# Fitting a helical minibinder to a putative pre-16S rRNA nuclease

Covering a protein surface means displacing water. Nonpolar side chains benefit, but buried polar groups need new hydrogen-bond partners. This site, on a putative pre-16S rRNA nuclease from Gammaproteobacteria, mixes both kinds of chemistry across helices, loops and strands, and a 67-residue minibinder has to accommodate them together. All structures and binding effects described here are inferred by computation, not observed in experiments.

Target sequence (possibly one domain of the protein): MTTQTQTALGFDYGRKRIGIAIGQTLTQTARALNILPARDGKPQWHEVEKLIREWRPDLLIVGLPLHMDGSEHQITIEARRFSRQLEGRYRLPVILQDERLSSWAVEQALKTSPKTETSGKIDHLSAQLIVQDWLQTQTTKEDDE

Starting binder: SEEIEQMVAKILSPFLKIFRKEYYRLLKQLKEAKSGKEKKKIKRKIKRLKKSAVNFVKAVLEAADNQ

Modelled complex:
Amino acid sequence: MTTQTQTALGFDYGRKRIGIAIGQTLTQTARALNILPARDGKPQWHEVEKLIREWRPDLLIVGLPLHMDGSEHQITIEARRFSRQLEGRYRLPVILQDERLSSWAVEQALKTSPKTETSGKIDHLSAQLIVQDWLQTQTTKEDDE
Amino acid sequence: SEEIEQMVAKILSPFLKIFRKEYYRLLKQLKEAKSGKEKKKIKRKIKRLKKSAVNFVKAVLEAADNQ
Repeated sequence: MTTQTQTALGFDYGRKRIGIAIGQTLTQTARALNILPARDGKPQWHEVEKLIREWRPDLLIVGLPLHMDGSEHQITIEARRFSRQLEGRYRLPVILQDERLSSWAVEQALKTSPKTETSGKIDHLSAQLIVQDWLQTQTTKEDDE
Repeated sequence: SEEIEQMVAKILSPFLKIFRKEYYRLLKQLKEAKSGKEKKKIKRKIKRLKKSAVNFVKAVLEAADNQ
């Protein structure tokens, strides 16, 4: 019997900030961990390493910020580079998660919301959704019946 | 709170997955459409779908804020 529990660390990559969430297949929940600053797309690698050492994830997930028509964006190219850097540095499988519509809908909803002290919580939501979407793909094929 | 944020994500995720699946279907139809009239009709459906997704997210966030 293969392991029943997997732990995934998810990244909402950005040039100024990287949102991070953790999820476990056992609980089927995602939890926001951190928002790490980035400098012109360069992550704070020592902080990423600390999170990986602390949580010991089985895999990593990077949100893939495609244009809504599916074409690649400059930030898409940078997110793919970030995913390759993660794989090279930590030797973990990296999954690219399509976030079209979801990321856009969250951003649009937040842009029209009143200004609130919940701005940081909203950045957490994007990372949480990346991991939560992956968790949903981990449900059994039996649900398709 | 953290519990509320987890609940928001669990509610949003399956519904947004449904929206995304329909979005991909409409994009495929748009790519395959052969007339401007047909493309315009599909673009209108896409616009409505995107608006529905945003409104759903807003509704869930507003409900969470009332907690």

The binder meets the target with two helices. Each trial alters the parent sequence, meaning the best design so far, and is compared with it. Changes always refer to binder residues.

## Trial 1: E2Q, K10Q, L16A and K58S

In helix 1, E2 forms a salt bridge with target R31, K10 grazes target Q28, T29 and Q132, and L16 rests on target S102. In helix 2, K58 contacts target A109 and hydrogen-bonds to T112.

The variant is far inferior by the score and has no reliable binding pose. Removing a charge pair while shortening two contacting side chains may cost too much.

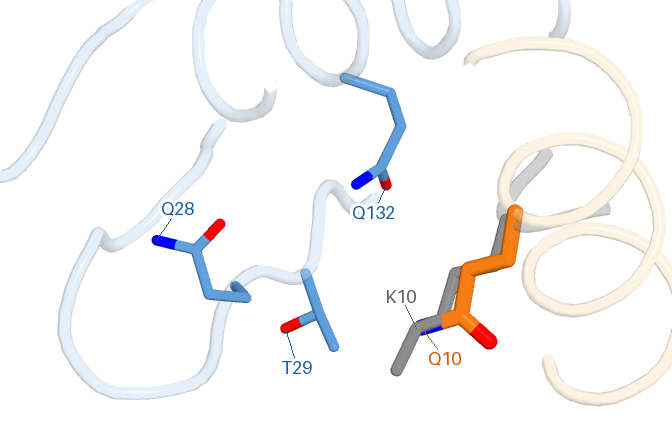
K10Q near target Q28, T29 and Q132, with the old side chain gray, the new one orange and target residues blue. Throughout, dashed lines are the polar contacts of just the one model drawn; the text counts only contacts that most of the models share.

## Trial 2: V8L and F19V

Both positions lie in helix 1, where V8 brushes target L125 and F19 packs against target L101.

This pair underperforms in silico. The new side chains keep those contacts and binder E5 gains a backbone hydrogen bond to target Q128, but binder A53 loses L101. Looser packing around L101 may be responsible.

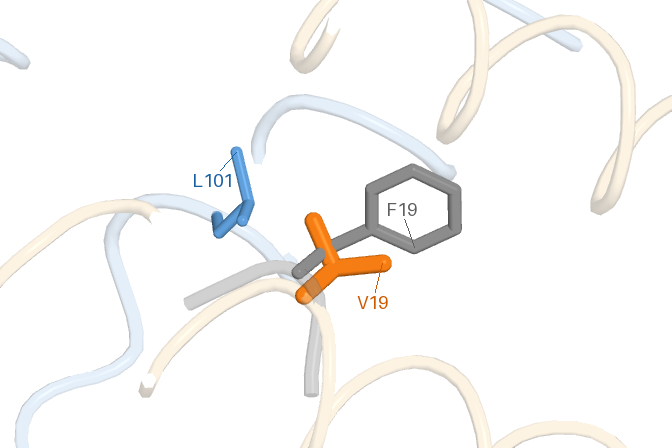
F19V beside target L101.

## Trial 3: E2P, L27I and V57L

E2 pairs with target R31, and L27 in helix 1 skims target M68 and R100. V57 in helix 2 sits against target A105, V106 and A109.

By the score, the result is much inferior, and no dependable pose emerges. Leucine could crowd valine's place against the target helix, although proline also removes a salt bridge.

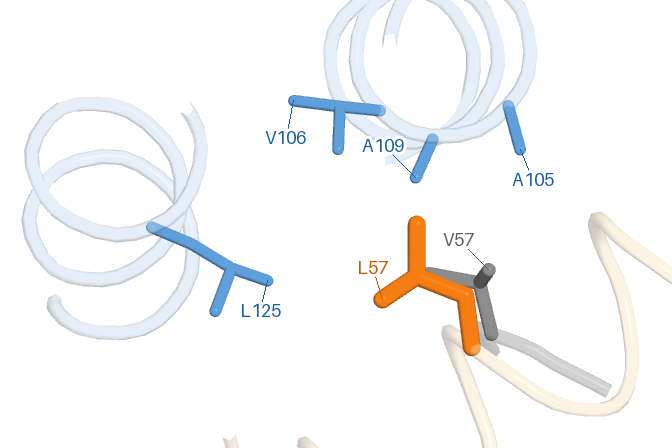
V57L with target A105, V106, A109 and L125.

## Trial 4: A9L, P14M, L16Y and K17V

Along helix 1, A9 lightly touches target L125, Q128, L129 and Q132. P14 packs on target Q136, which K17 only grazes, and L16 meets target S102.

The combination underperforms badly in silico. Its placement is uncertain, so any explanation is tentative, but three larger side chains may overfill the contact face.

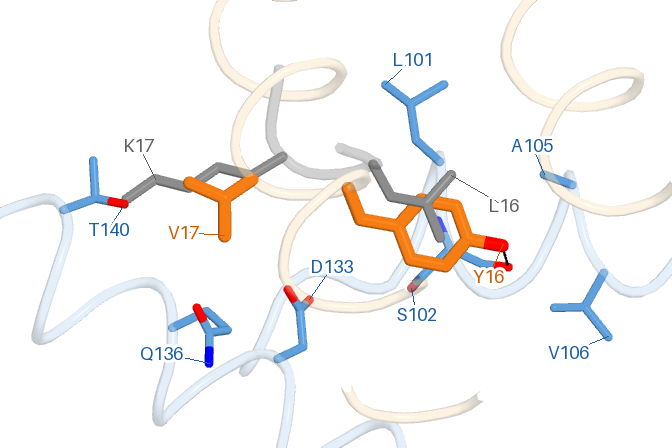
L16Y and K17V near target L101, S102, A105, D133 and Q136.

## Trial 5: S13H and L16F

S13 in helix 1 lies against target Q132 and hydrogen-bonds to D133, while L16 contacts target S102.

The design is greatly inferior by the score, with no convincing pose. Two new rings about a turn apart may need more room than this parent sequence offers.

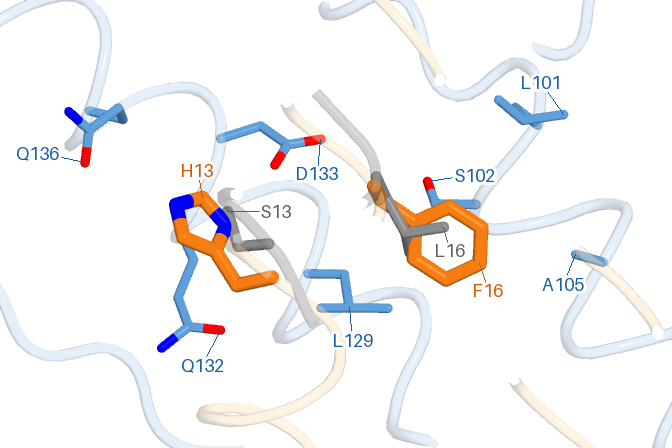
S13H and L16F with target L101, S102, L129, Q132 and D133.

## Trial 6: V8A and F19W

V8 makes marginal contact with target L125, and F19 leans on target L101.

In silico, the variant underperforms by a wide margin. W19 still reaches L101, but A8 has no steady partner and binder L12 loses target L129. Either change could have unsettled helix 1.

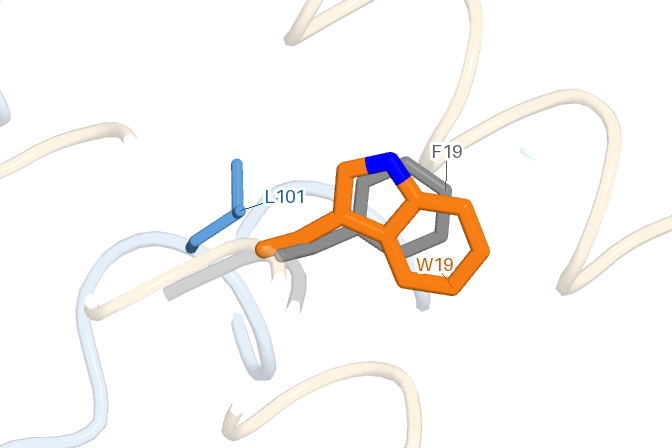
F19W beside target L101.

## Trial 7: E2R, L16V, R20K and Y23I

E2 pairs with target R31 and L16 touches target S102. Farther along helix 1, R20 hydrogen-bonds to S102 and forms a salt bridge with target D133, while Y23 packs on target M68 and bonds to its backbone.

This set is far inferior by the score and yields no trustworthy pose. Possible costs include placing a positive charge near R31 and replacing arginine's branched hydrogen-bonding group with lysine's single amine.

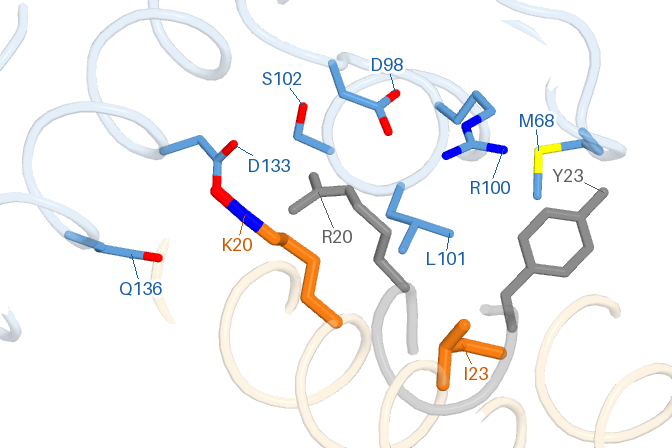
R20K and Y23I with target M68, D98, R100, S102 and D133.

## Trial 8: E2Y and L27Y

E2 holds its salt bridge to target R31, and L27 sits at the fringe of target M68 and R100.

The variant is level with the parent sequence by the score and is not kept. Y2 packs on R31, while Y27 finds no lasting contact. The salt bridge therefore looks dispensable, at least with a ring in its place.

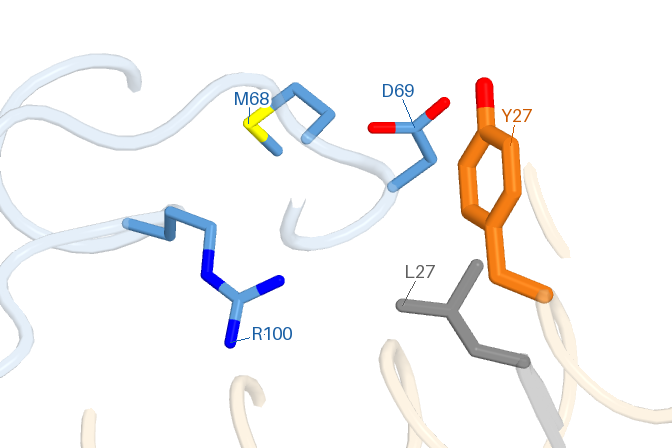
L27Y near target M68, D69 and R100.

## Trial 9: E2R and R20F

Both original residues form salt bridges, E2 with target R31 and R20 with target D133. R20 also bonds to target S102.

The pair underperforms severely in silico, without a credible pose. Phenylalanine cannot supply arginine's charge or hydrogen bonds, though repulsion between binder R2 and target R31 may contribute.

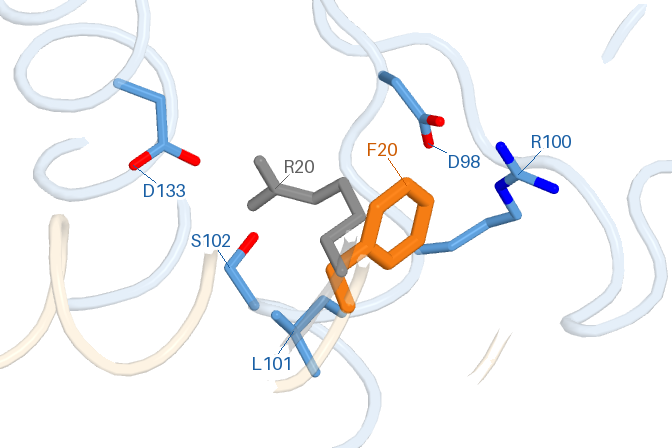
R20F with target D98, R100, L101, S102 and D133.

## Trial 10: S1Y, A9V and R20F

S1, at the binder's tip, brushes target K121. A9 grazes target L125, Q128, L129 and Q132, and R20 links target S102 and D133.

The outcome is much inferior by the score, and the pose is unresolved. R20F now fares poorly with two different sets of companions, which suggests that arginine matters without isolating its effect.

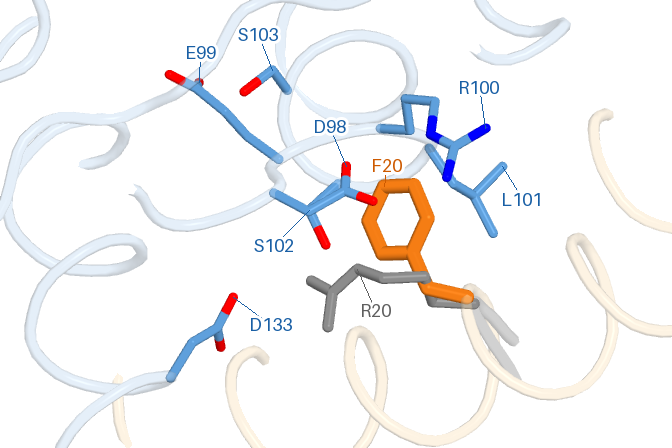
R20F near target D98, R100, S102 and D133, with the variant overlaid on the parent sequence's pose.

## Trial 11: R20H, L27F, K50Y and L61Y

R20 engages target S102 and D133, and L27 skims target M68 and R100. In helix 2, K50 lies against target M68 and W104, and L61 against target L110.

This design underperforms heavily in silico and cannot be placed reliably. Histidine is shorter than arginine and usually neutral, so it may miss D133, but three other new rings cloud the cause.

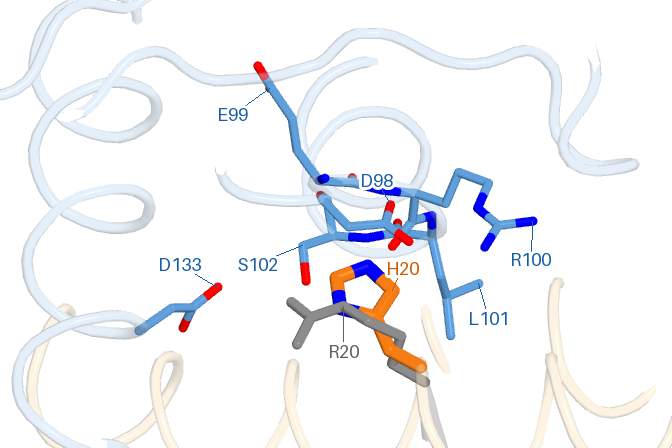
R20H near target D98, R100, S102 and D133, with the variant superimposed on the parent sequence's pose.

## Trial 12: F19W, L27Y, K50D and K58F

F19 contacts target L101, and L27 grazes target M68 and R100. K50 rests on target M68 and W104, while K58 touches target A109 and bonds to T112.

The score finds this variant far inferior. W19 retains L101, Y27 packs on target M68 and D69, D50 keeps only W104, and F58 meets target T112 and S113. Binder R20 and Y23 lose their hydrogen bonds to S102 and the M68 backbone, and binder V54 loses target A105. Added packing apparently cannot offset these losses.

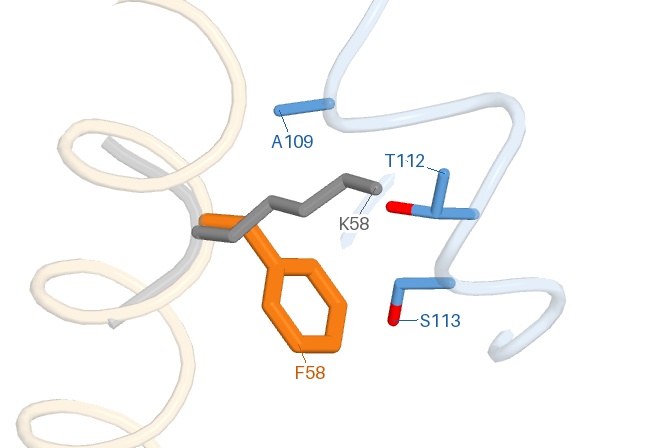
F58, introduced by K58F, with target A109, T112 and S113.

## Trial 13: L16F and F19A

These neighbors on helix 1 cover adjacent residues, L16 touching target S102 and F19 touching target L101.

The pair outperforms the parent sequence in silico, and both changes carry forward. F16 spans target L101, S102 and A105, A19 retains only a light touch on L101, and binder A9 settles against target Q132. Shrinking residue 19 may make room for the ring at 16. That would fit trial 5, where F19 remains, although S13H complicates the comparison.

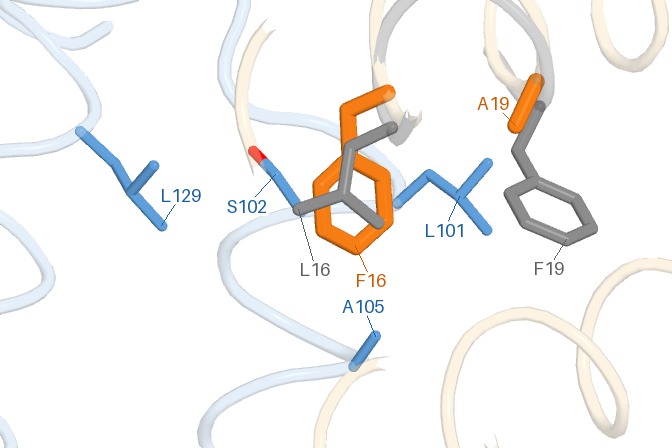
L16F and F19A with target L101, S102, A105 and L129.

## Trial 14: K17Q, Y23L, L27N and L61F

In the current parent sequence, K17 hydrogen-bonds to target T140, and Y23 packs on target M68 and bonds to its backbone. L27 grazes target M68 and R100, and L61 meets target L110.

The variant is superior by the score, so all four changes are kept. Q17 bonds to the backbone of target D133 and contacts Q136. L23 covers target M68, R100 and L101, while N27 takes over the M68 backbone bond and touches D69. F61 reaches target A109, I122 and L125, and binder R20 adds packing on target D98 and R100. Broader nonpolar coverage with the backbone bond preserved could explain the gain.

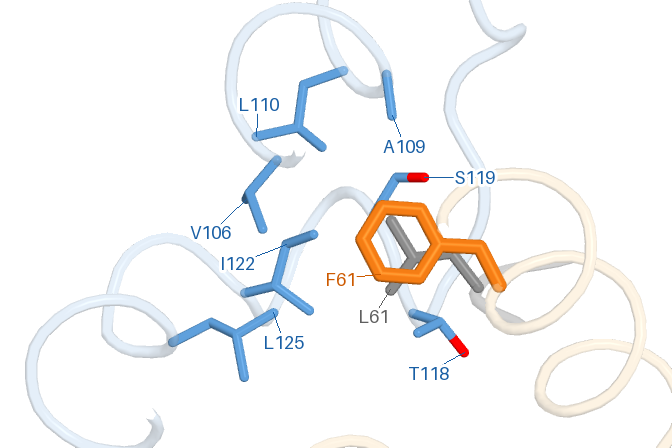
L61F among target V106, A109, L110, I122 and L125.

## Trial 15: E5V, L12R, F16V and A64V

In helix 1, E5 contacts target K121, L12 target L129, and F16 target L101, S102 and A105. A64 in helix 2 has no consistent partner.

In silico, this combination underperforms sharply, leaving no reliable pose. Putting a charge against L129 and removing the ring at 16 could both disrupt the nonpolar center.

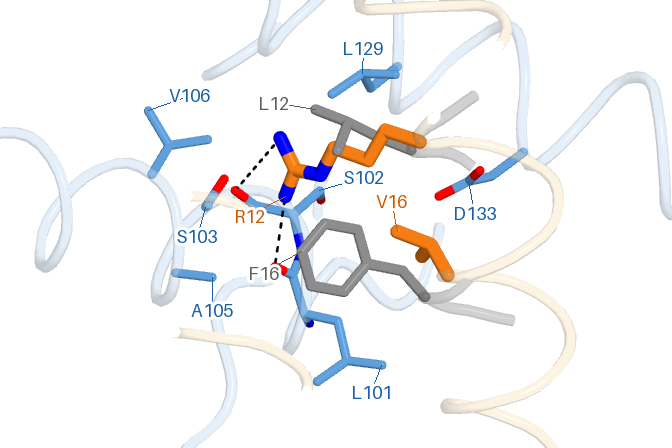
L12R and F16V with target L101, S102, A105, L129 and D133.

## Trial 16: S1E, I4Y and V8T

Near the binder's N-terminus, S1 brushes target K121, I4 has no steady contact, and V8 now packs on target L125.

The result is inferior by the score. E1 finds no partner, Y4 meets K121 and T8 stays on L125. Binder E2 loses target R31, while binder E5 and Q6 gain target Q128 and T29, respectively. A hydroxyl beside L125 may be unfavorable, but the contacts offer no clear explanation.

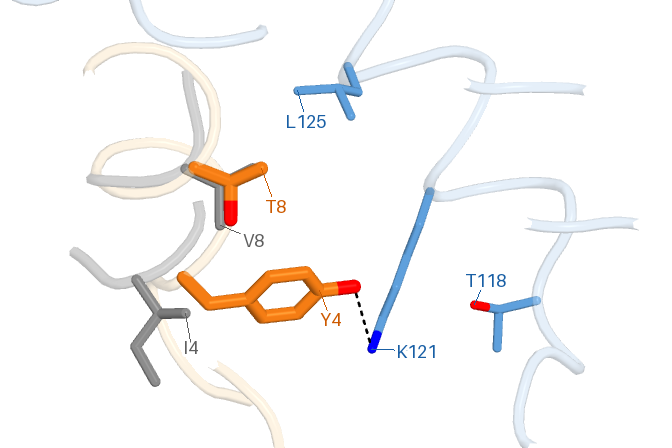
V8T and I4Y with target T118, K121 and L125.

## Trial 17: S13V and K50M

S13 packs on target Q132 and hydrogen-bonds to its backbone and to D133. K50 lies against target M68 and W104.

The variant roughly matches the parent sequence in silico and is set aside. V13 contacts target Q132, D133 and Q136, and M50 keeps lysine's partners. Binder Q6 and K10 gain contacts with target T29, while binder R20 loses its bond to target S102. New contacts may simply balance lost hydrogen bonds.

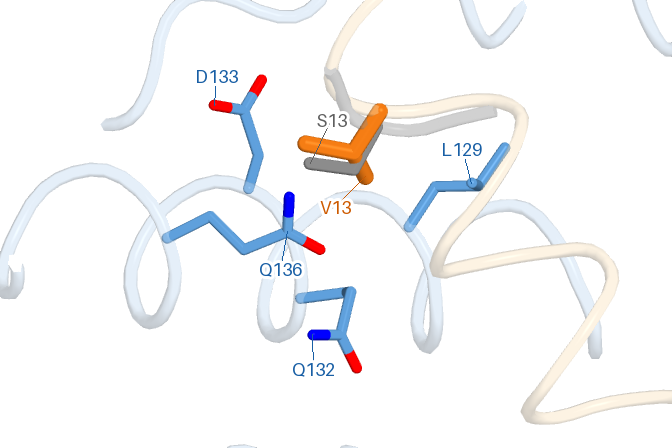
S13V with target L129, Q132, D133 and Q136.

## Trial 18: S13V, P14S and V57T

S13 bonds to target Q132 and D133, P14 rests on target Q136, and V57 contacts target A105, V106 and A109.

By the score this trio is superior, and it becomes the parent sequence. V13 packs on target L129, Q132, D133 and Q136, S14 hydrogen-bonds to Q136, and T57 keeps V106 and A109. Binder Q17 gains a bond to D133, though binder R20 loses its bond to target S102.

Since S13V brings no net gain alongside K50M, its companions here probably matter. Replacing proline restores a backbone NH within helix 1 and may improve its fit.

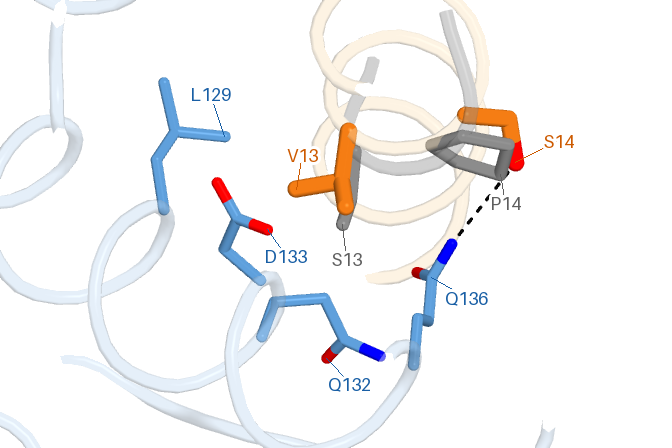
S13V and P14S with target L129, Q132, D133 and Q136.

## Trial 19: E2P, N27P, V54I and F61D

E2 now only grazes target R31, while N27 bonds to the target's M68 backbone and touches D69. In helix 2, V54 packs on target W104, A105, Q108 and A109, and F61 on target V106, A109, L110, T118 and L125.

The variant underperforms drastically in silico, with no dependable pose. Aspartate would put a charge into a largely nonpolar patch, and proline cannot make asparagine's hydrogen bond. Either could be costly.

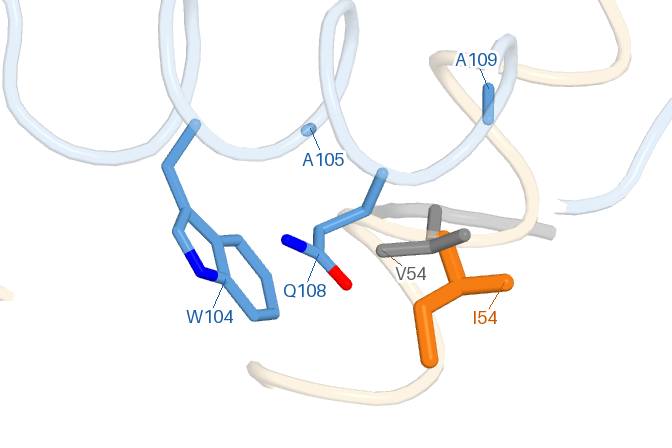
V54I with target W104, A105, Q108 and A109, with the variant overlaid on the parent sequence's pose.

## The resulting design

The best design comes from trial 18 and carries S13V, P14S, L16F, K17Q, F19A, Y23L, L27N, V57T and L61F. It is far superior to the starting binder by the score, and its interface is predicted with confidence.

Final binder: SEEIEQMVAKILVSFFQIARKELYRLNKQLKEAKSGKEKKKIKRKIKRLKKSAVNFTKAVFEAADNQ

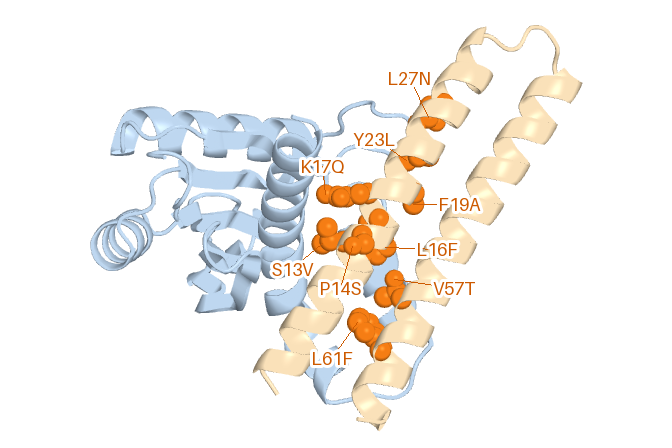
The whole final complex, with the target pale blue, the binder pale orange and side chains that differ from the start as orange spheres.

## What this target wants from a binder

The predictions favor a nonpolar core with well-placed polar groups around it. On helix 1, L12 and V13 cover target L129, F16 covers target S102 and A105 with a small alanine nearby at 19, and L23 covers target M68, R100 and L101. On helix 2, compact V54 and T57 lie against the target helix around A109, and aromatic F61 reaches target V106, L110 and L125.

Among polar residues, the predictions favor arginine at 20, which pairs with target D133 and bonds to the R100 backbone; every variant replacing it fares far worse. Binder S14 bonds to target Q136, Q17 to D133 and T137, N27 to the M68 backbone, K58 to T112 and D65 to T116. Position 2 seems more tolerant, and at 50 a long side chain appears to matter more than a positive charge.

The predictions argue against replacing R20, putting charges at 12 or 61, shrinking residue 16, using tryptophan at 19 and enlarging 9 or 57. Every trial combines changes, so these are inferences about groups of residues, and their effects on real affinity remain untested.